# Mutating a nanobody against a bacterial mRNA interferase

Target, an mRNA interferase from a Deltaproteobacteria bacterium: MAGSSTAVARPRRGDVWLVALDPTVGSEIRKTRPAVIVQNDHSNRTASTTIVAPVTSRARSRLYPNEAFVRAGEGGCRLDSIVLARQIRCVDHARLVRRLGKLRPLTLAAVDRALLITLGLIDL

Starting nanobody (VHH): EVQLQASGGGLVQAGGSLRLSCAASRSISSLLLMGWYRQAPGKQRELVASITDDGSTYYPDSVKGRFAISRDNAENTVYLQMNSLKPEDTAVYYCNTLDYAFEDFWGQGTQVTVSS

The two are predicted to dock like this:
Amino acid sequence: MAGSSTAVARPRRGDVWLVALDPTVGSEIRKTRPAVIVQNDHSNRTASTTIVAPVTSRARSRLYPNEAFVRAGEGGCRLDSIVLARQIRCVDHARLVRRLGKLRPLTLAAVDRALLITLGLIDL
Amino acid sequence: EVQLQASGGGLVQAGGSLRLSCAASRSISSLLLMGWYRQAPGKQRELVASITDDGSTYYPDSVKGRFAISRDNAENTVYLQMNSLKPEDTAVYYCNTLDYAFEDFWGQGTQVTVSS
């Protein structure tokens, strides 16, 4: 089936997208929020799901090791923001609303380190 | 800051239609996303429709095909057309926006009641 007519462009790792996160439970991030695509691009191309890490714009405190800083002007973020690696979530492509931009390589590398820490793959 | 005024609620019989309006205090073309949520008594607030600055729309499965969101930039207003209404659609409906700094703004609710 050709999905090119009205389909949203496929996500790529390092993109920032608006993502519809509802329904949720407990302390999970909800509503429609920006998030970084962190799933590898082979899977982004071939699977019906991707993996996202939410972004929030209120980064006033010190950055925790499981967070990554996003500078205002990057990835469609108008304010200094943080990526919350501890809230990564697998989402269906149908939840992807609109692409906002893309993180710079150094910023994505910081997200990678935050993910490694979050998942216990490296020590603090 | 954005002030939002929702209107158009009321009582309607099942199978009927209503159109909700949400007027914004500043140009809606300057907002990243506008949307409608609803909250029934004892339930959590849930998204029912959203529209982005580029016109992309999103609907959860519970309303897809029955509800349509649209916007009128000249009137600074976003509309929710609700068709084929069911008693389960009874709720207070709230409009909301997300600006480019990712800050949410909420309007006061408008009651929709669908009788069987």
């Amino acid at each position: 089936m050709a999905g090119s007519s009205t389909a949203v462009a496929r996500p790529r790792r390092g993109d920032v997208w608006l993502v519809a996160l509802d329904p949720t439970v407990g302390s999970e991030i909800r509503k429609t929020r920006p998030a970084v695509i962190v799933q590898n691009d082979h899977s982004n191309r071939t699977a019906s799901t991707t993996i996202v890490a939410p972004v929030t714009s209120r980064a006033r405190s010190r950055l925790y090791p499981n967070e990554a800083f996003v500078r205002a002007g990057e990835g469609g973020c108008r304010l200094d923001s943080i990526v919350l690696a501890r809230q990564i979530r697998c989402v269906d492509h149908a939840r992807l609303v609109r692409r906002l931009g893309k993180l710079r390589p150094l910023t994505l590398a910081a997200v990678d380190r935050a993910l490694l820490i979050t998942l216990g793959l490296i020590d603090l | 800051e954005v002030q939002l005024q929702a209107s158009g609620g009321g009582l309607v019989q099942a199978g009927g239609s209503l159109r909700l309006s949400c007027a914004a205090s500043r140009s809606i073309s300057s907002l990243l996303l506008m949307g409608w949520y609803r909250q029934a008594p004892g339930k959590q607030r849930e998204l029912v429709a959203s529209i982005t600055d580029d016109g992309s729309t999103y609907y959860p499965d519970s309303v897809k095909g029955r509800f349509a969101i649209s916007r009128d930039n000249a009137e600074n207003t976003v509309y929710l057309q609700m068709n084929s209404l069911k008693p389960e659609d009874t709720a207070v409906y709230y409009c909301n926006t997300l600006d480019y700094a990712f800050e949410d703004f909420w309007g006061q609710g408008t009651q929709v009641t669908v009788s069987s």

The site spans target strand residues L18, A20, T32, R33, P34, V97, R98 and L100, helical A94 and R95, and loop residues including K31, C77, R78 and L79. It mixes nonpolar side chains with positive charges. Numbering runs sequentially along each chain, without an antibody scheme.

Every structure and binding effect here is a computed prediction, not a lab measurement. Each mutant is built on and compared with the baseline, meaning the best design so far.

## 1. Y58T

The nanobody's Y58, in CDR2, rests against target A20 and V97. With threonine there, the modelled interface deteriorates. No reliable pose emerges, but threonine is probably too short to cover this nonpolar patch.

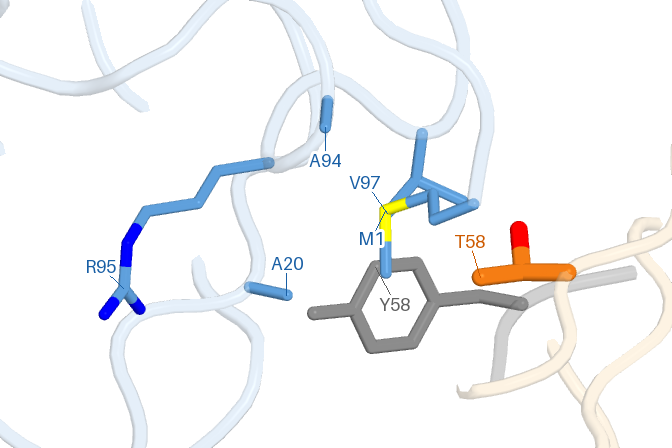
Y58T near target A20, A94, R95 and V97, with the old side chain gray, the new one orange and target residues blue. In every panel, a dashed line is a polar contact in that particular model; the text goes by what most predictions agree on, which may be fewer bonds.

## 2. L33I

In CDR1, L33 lies against target T32. The swap to isoleucine is predicted to impair binding severely, and the complex has no dependable pose. Since the two side chains are isomers, shape is the likely issue: isoleucine branches closer to the backbone.

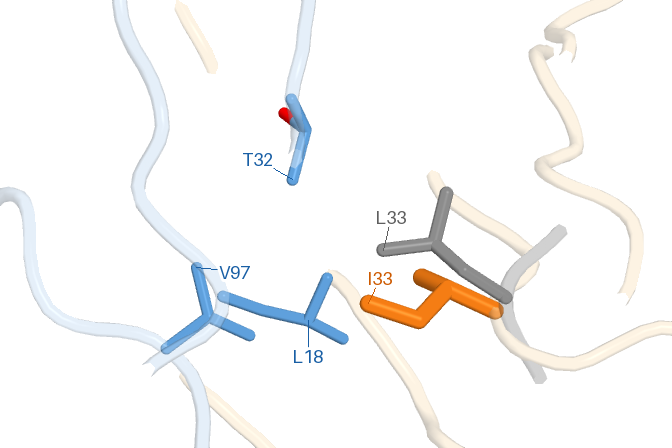
L33I beside target L18, T32 and V97.

## 3. D53W

D53 in CDR2 forms a salt bridge with target R98. Tryptophan leaves computed binding about level, so the baseline stays. The indole lies against target R98 and L100, while the nanobody's L32 and F102 lose touch with L100. The new packing may just offset what is given up.

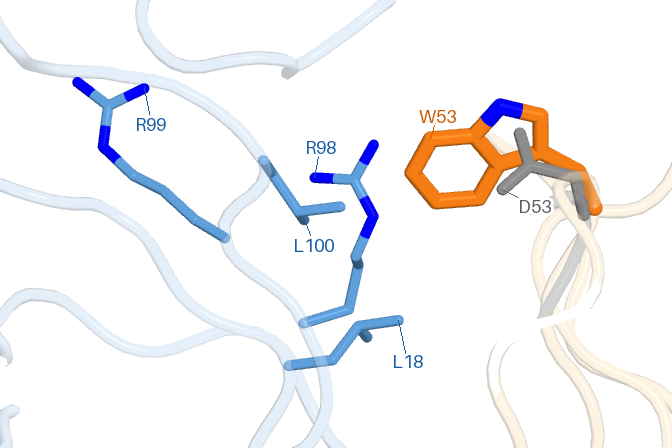
D53W with target L18, R98, R99 and L100.

## 4. L33V

Valine replaces the CDR1 leucine that touches target T32. Computed binding drops sharply, with no trustworthy pose. Valine shares isoleucine's beta branch and is smaller, which suggests this spot needs leucine's reach and shape.

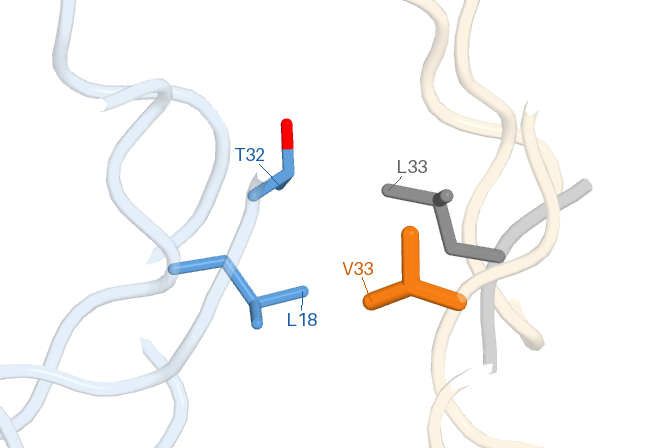
L33V next to target L18 and T32.

## 5. D54I

D54 in CDR2 both leans on target R98 and makes a salt bridge with it. With isoleucine, the modelled interaction gets much stronger, and D54I enters the baseline.

I54 keeps the packing on R98 without the charge pair. Arginine has a sizeable hydrocarbon stem, and with the nanobody's D53 already supplying a countercharge, a nonpolar neighbor may be more useful than another carboxylate that is costly to desolvate.

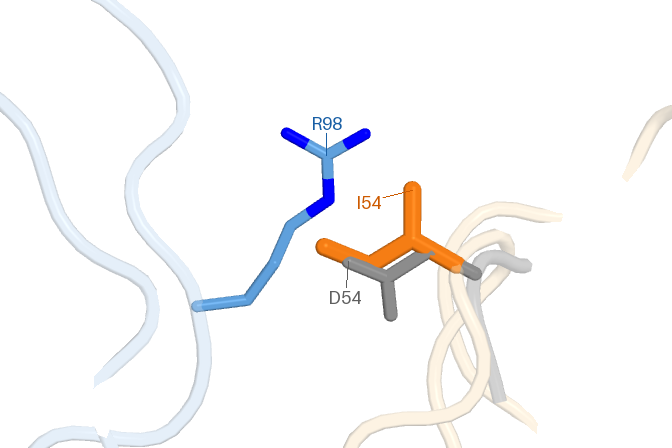
D54I against target R98.

## 6. I54E/A101K

I54 sits on target R98, while A101 in CDR3 touches target L79 and hydrogen-bonds through its backbone to target S57. The pair underperforms badly in silico and yields no convincing pose. Glutamate restores an acid at 54, and lysine brings positive charge near target R78. Either could be responsible.

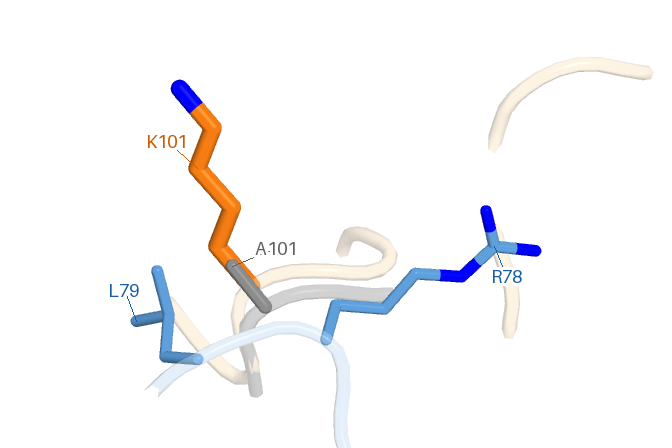
A101K near target R78 and L79.

## 7. L32F

In this baseline, CDR1's L32 nestles among target L18, R98 and L100. The modelled interface deteriorates greatly with phenylalanine. The pose is uncertain, but a rigid ring may not fit the space that leucine fills.

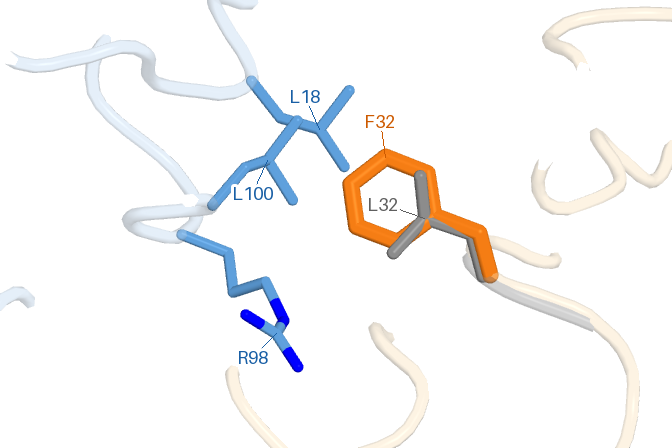
L32F overlaid on the earlier design's pose, with target L18, R98 and L100.

## 8. Y58N

Asparagine takes the place of the CDR2 tyrosine covering target A20 and V97. Computed binding goes far down, and the nanobody cannot be placed with confidence. As with threonine, a small polar group seems a poor substitute for the broad ring.

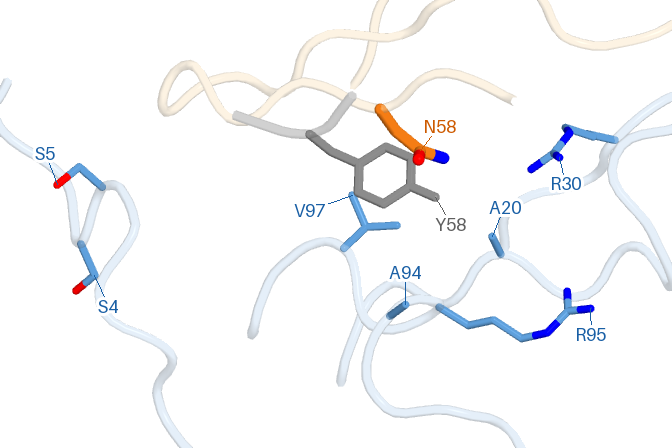
Y58N with target residues including A20, A94, R95 and V97.

## 9. D53M

This mutation exchanges D53, the salt-bridge partner of target R98, for methionine. It is predicted to impair binding heavily and gives no reliable pose. Methionine may lack the flat surface that let tryptophan compensate. Tryptophan was tested with D54 still present, though, so that acid may also have cushioned the loss.

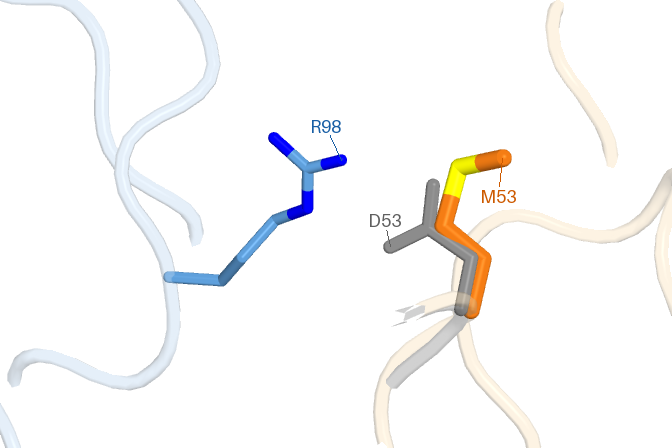
D53M superimposed on the earlier design's pose, beside target R98.

## 10. S56N/Y100F

S56 in CDR2 only grazes target V97, and Y100 in CDR3 lies against target R78. The modelled interface improves, and both mutations are carried forward.

N56 now hydrogen-bonds to the backbone of target V97, plausibly because its amide reaches farther than serine's hydroxyl. F100 keeps the ring contact with R78, so the tyrosine hydroxyl looks dispensable. Neither mutation is tested alone, so the gain belongs to the pair.

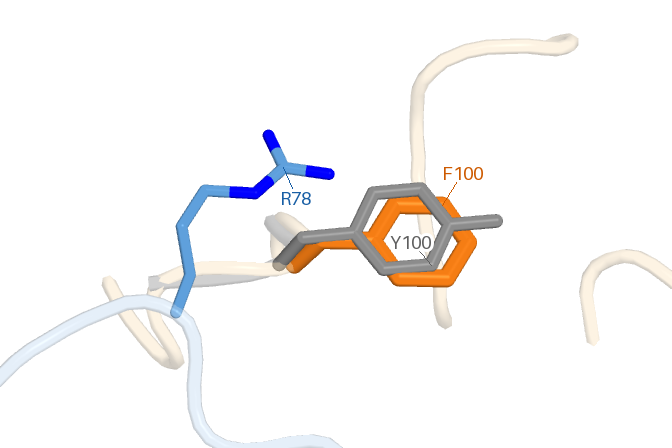
Y100F against target R78.

## 11. D53N

Here the CDR2 aspartate paired with target R98 becomes its neutral amide. The modelled interaction gets much weaker, with no credible pose. Asparagine is nearly the same size and shape, so the missing charge is the likeliest cause.

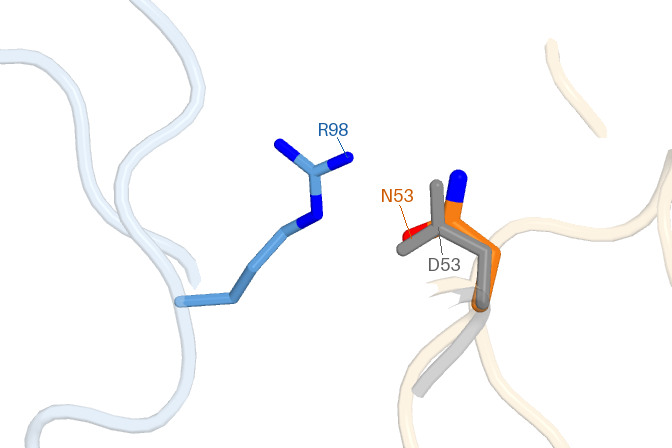
D53N placed on the earlier design's pose, near target R98.

## 12. A101Y

A101 in CDR3 offers target L79 just a methyl group, along with its backbone hydrogen bond to target S57. Tyrosine outperforms it in silico and joins the baseline.

Y101 packs against both target R78 and L79, although the bond to S57 is no longer seen. An aromatic ring suits both arginine and leucine, and the broader contact probably outweighs that loss.

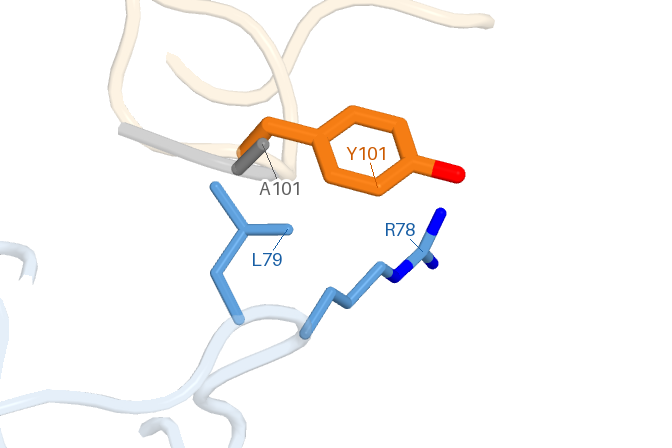
A101Y alongside target R78 and L79.

## 13. L33I

Isoleucine is tried on the updated baseline, where CDR1's L33 touches target L18 as well as T32. Computed binding goes down, though less steeply than before.

I33 holds on to L18 but loses T32. Elsewhere, the nanobody's Y58 leaves target A94, and its framework W106 picks up target K31. This suggests that the changed branching shifts how the whole nanobody sits.

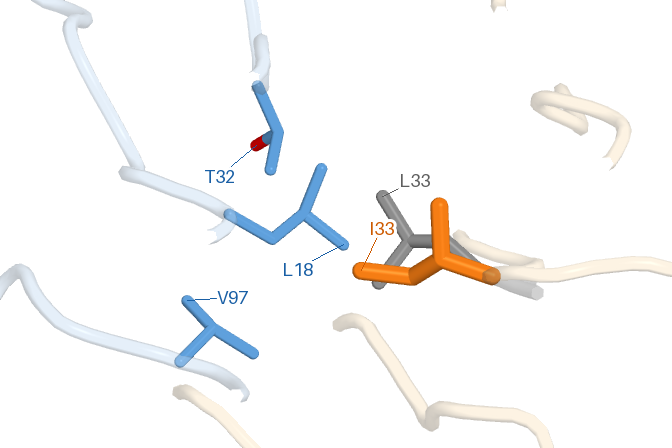
L33I among target L18, T32 and V97.

## 14. L32E/T57V

L32 in CDR1 contacts target L18, R98 and L100, whereas the nanobody's T57 in CDR2 has no lasting partner on the target. The modelled interface deteriorates drastically, leaving no dependable pose. Burying a carboxylate between leucines could be costly even with R98 nearby, but an effect of T57V cannot be excluded.

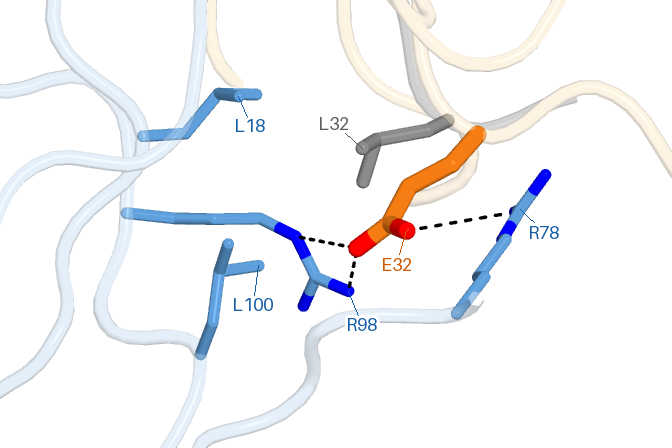
L32E with target L18, R78, R98 and L100.

## 15. F102Q

F102 in CDR3 fits against target P34, C77 and L100, and its backbone hydrogen-bonds to target R33. Glutamine underperforms by a wide margin in silico, and its pose is unresolved. The backbone could in principle still make that bond, so losing the ring from a nonpolar pocket is the more likely explanation.

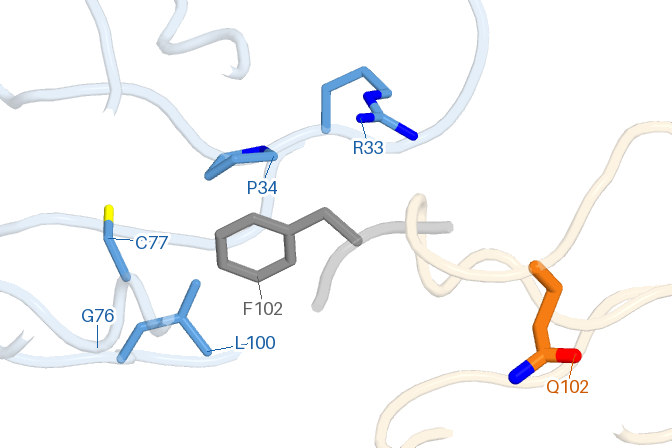
F102Q mapped onto the earlier design's pose, with target R33, P34, G76, C77 and L100.

## 16. L32R/F100R

Arginines replace CDR1's L32, which meets target L18, R98 and L100, and CDR3's F100, which meets target R78. Computed binding falls steeply, and no reliable pose is found. Both mutations trade nonpolar packing for positive charge beside a target arginine. Repulsion is plausible, though their separate effects are unknown.

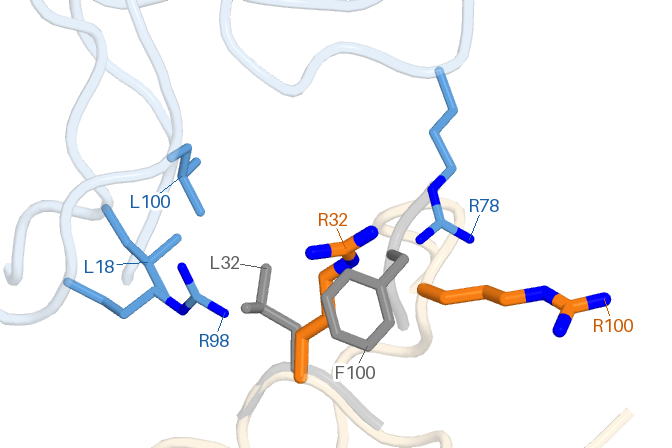
L32R/F100R laid over the earlier design's pose, with target L18, R78, R98 and L100.

## 17. T57F/L98Y

The nanobody's T57 in CDR2 makes no consistent target contact, and its L98 in CDR3 only brushes target L18, T32 and R33. The modelled interaction gets far weaker, without a trustworthy pose. Such light contacts do not explain the drop. Either ring might crowd the interface or disturb the nanobody's own loops.

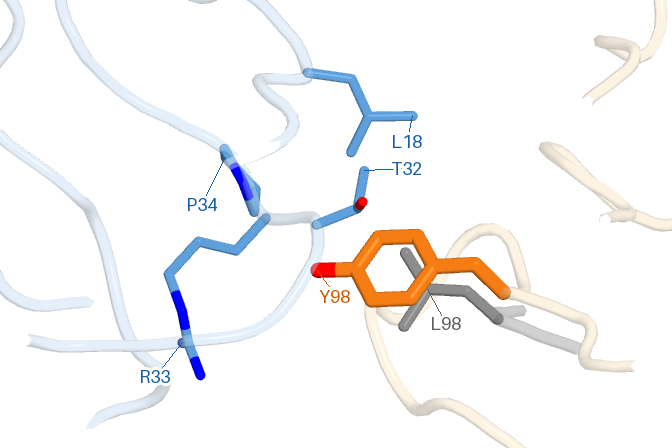
L98Y near target L18, T32, R33 and P34.

## The resulting design

The best design is mutant 12, which carries D54I/S56N/Y100F/A101Y. Its interface is modelled with confidence, and it is predicted to bind far better than the starting nanobody.

Final sequence: EVQLQASGGGLVQAGGSLRLSCAASRSISSLLLMGWYRQAPGKQRELVASITDIGNTYYPDSVKGRFAISRDNAENTVYLQMNSLKPEDTAVYYCNTLDFYFEDFWGQGTQVTVSS

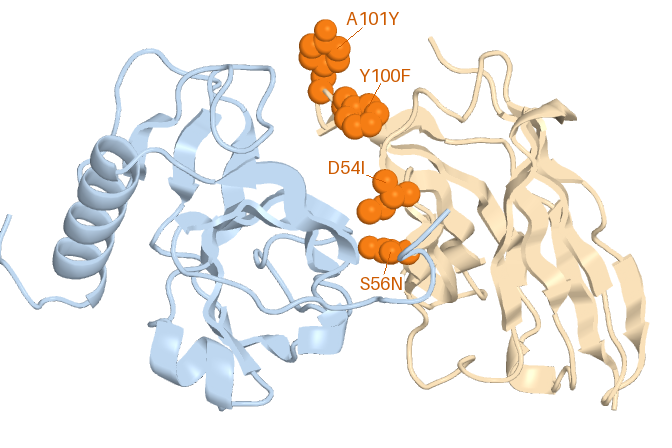
The whole final complex, with the target pale blue, the nanobody pale orange and side chains that differ from the start as orange spheres.

## What this target wants from a binder

The predictions favor close nonpolar packing backed by selected charge pairs. In CDR1, that means leucine at 32 against target L18, R98 and L100, and leucine at 33 against target L18 and T32.

In CDR2, they favor aspartate at 53 to pair with target R98, isoleucine at 54 to pack on it, and tyrosine at 58 over target A20, A94, R95 and V97. Asparagine at 56 adds a hydrogen bond to the target backbone, though it is only tested together with Y100F.

In CDR3, aromatic rings at 100 and 101 cover target R78 and L79, and F102 fills the pocket at target P34, C77 and L100. The nanobody's D104 pairs with target K31 and R33, but is never varied.

The models argue against beta-branching at 33, a bulky ring at 32, small polar residues at 58, glutamine at 102 and removing the charge at 53, where only tryptophan breaks even. Charges at 32, 100 or 101 and changes at 57 or 98 also look risky, although they appear only in double mutants. Above all, a positive target surface does not call for acids everywhere: the largest predicted gain comes from trading one for a hydrophobic side chain.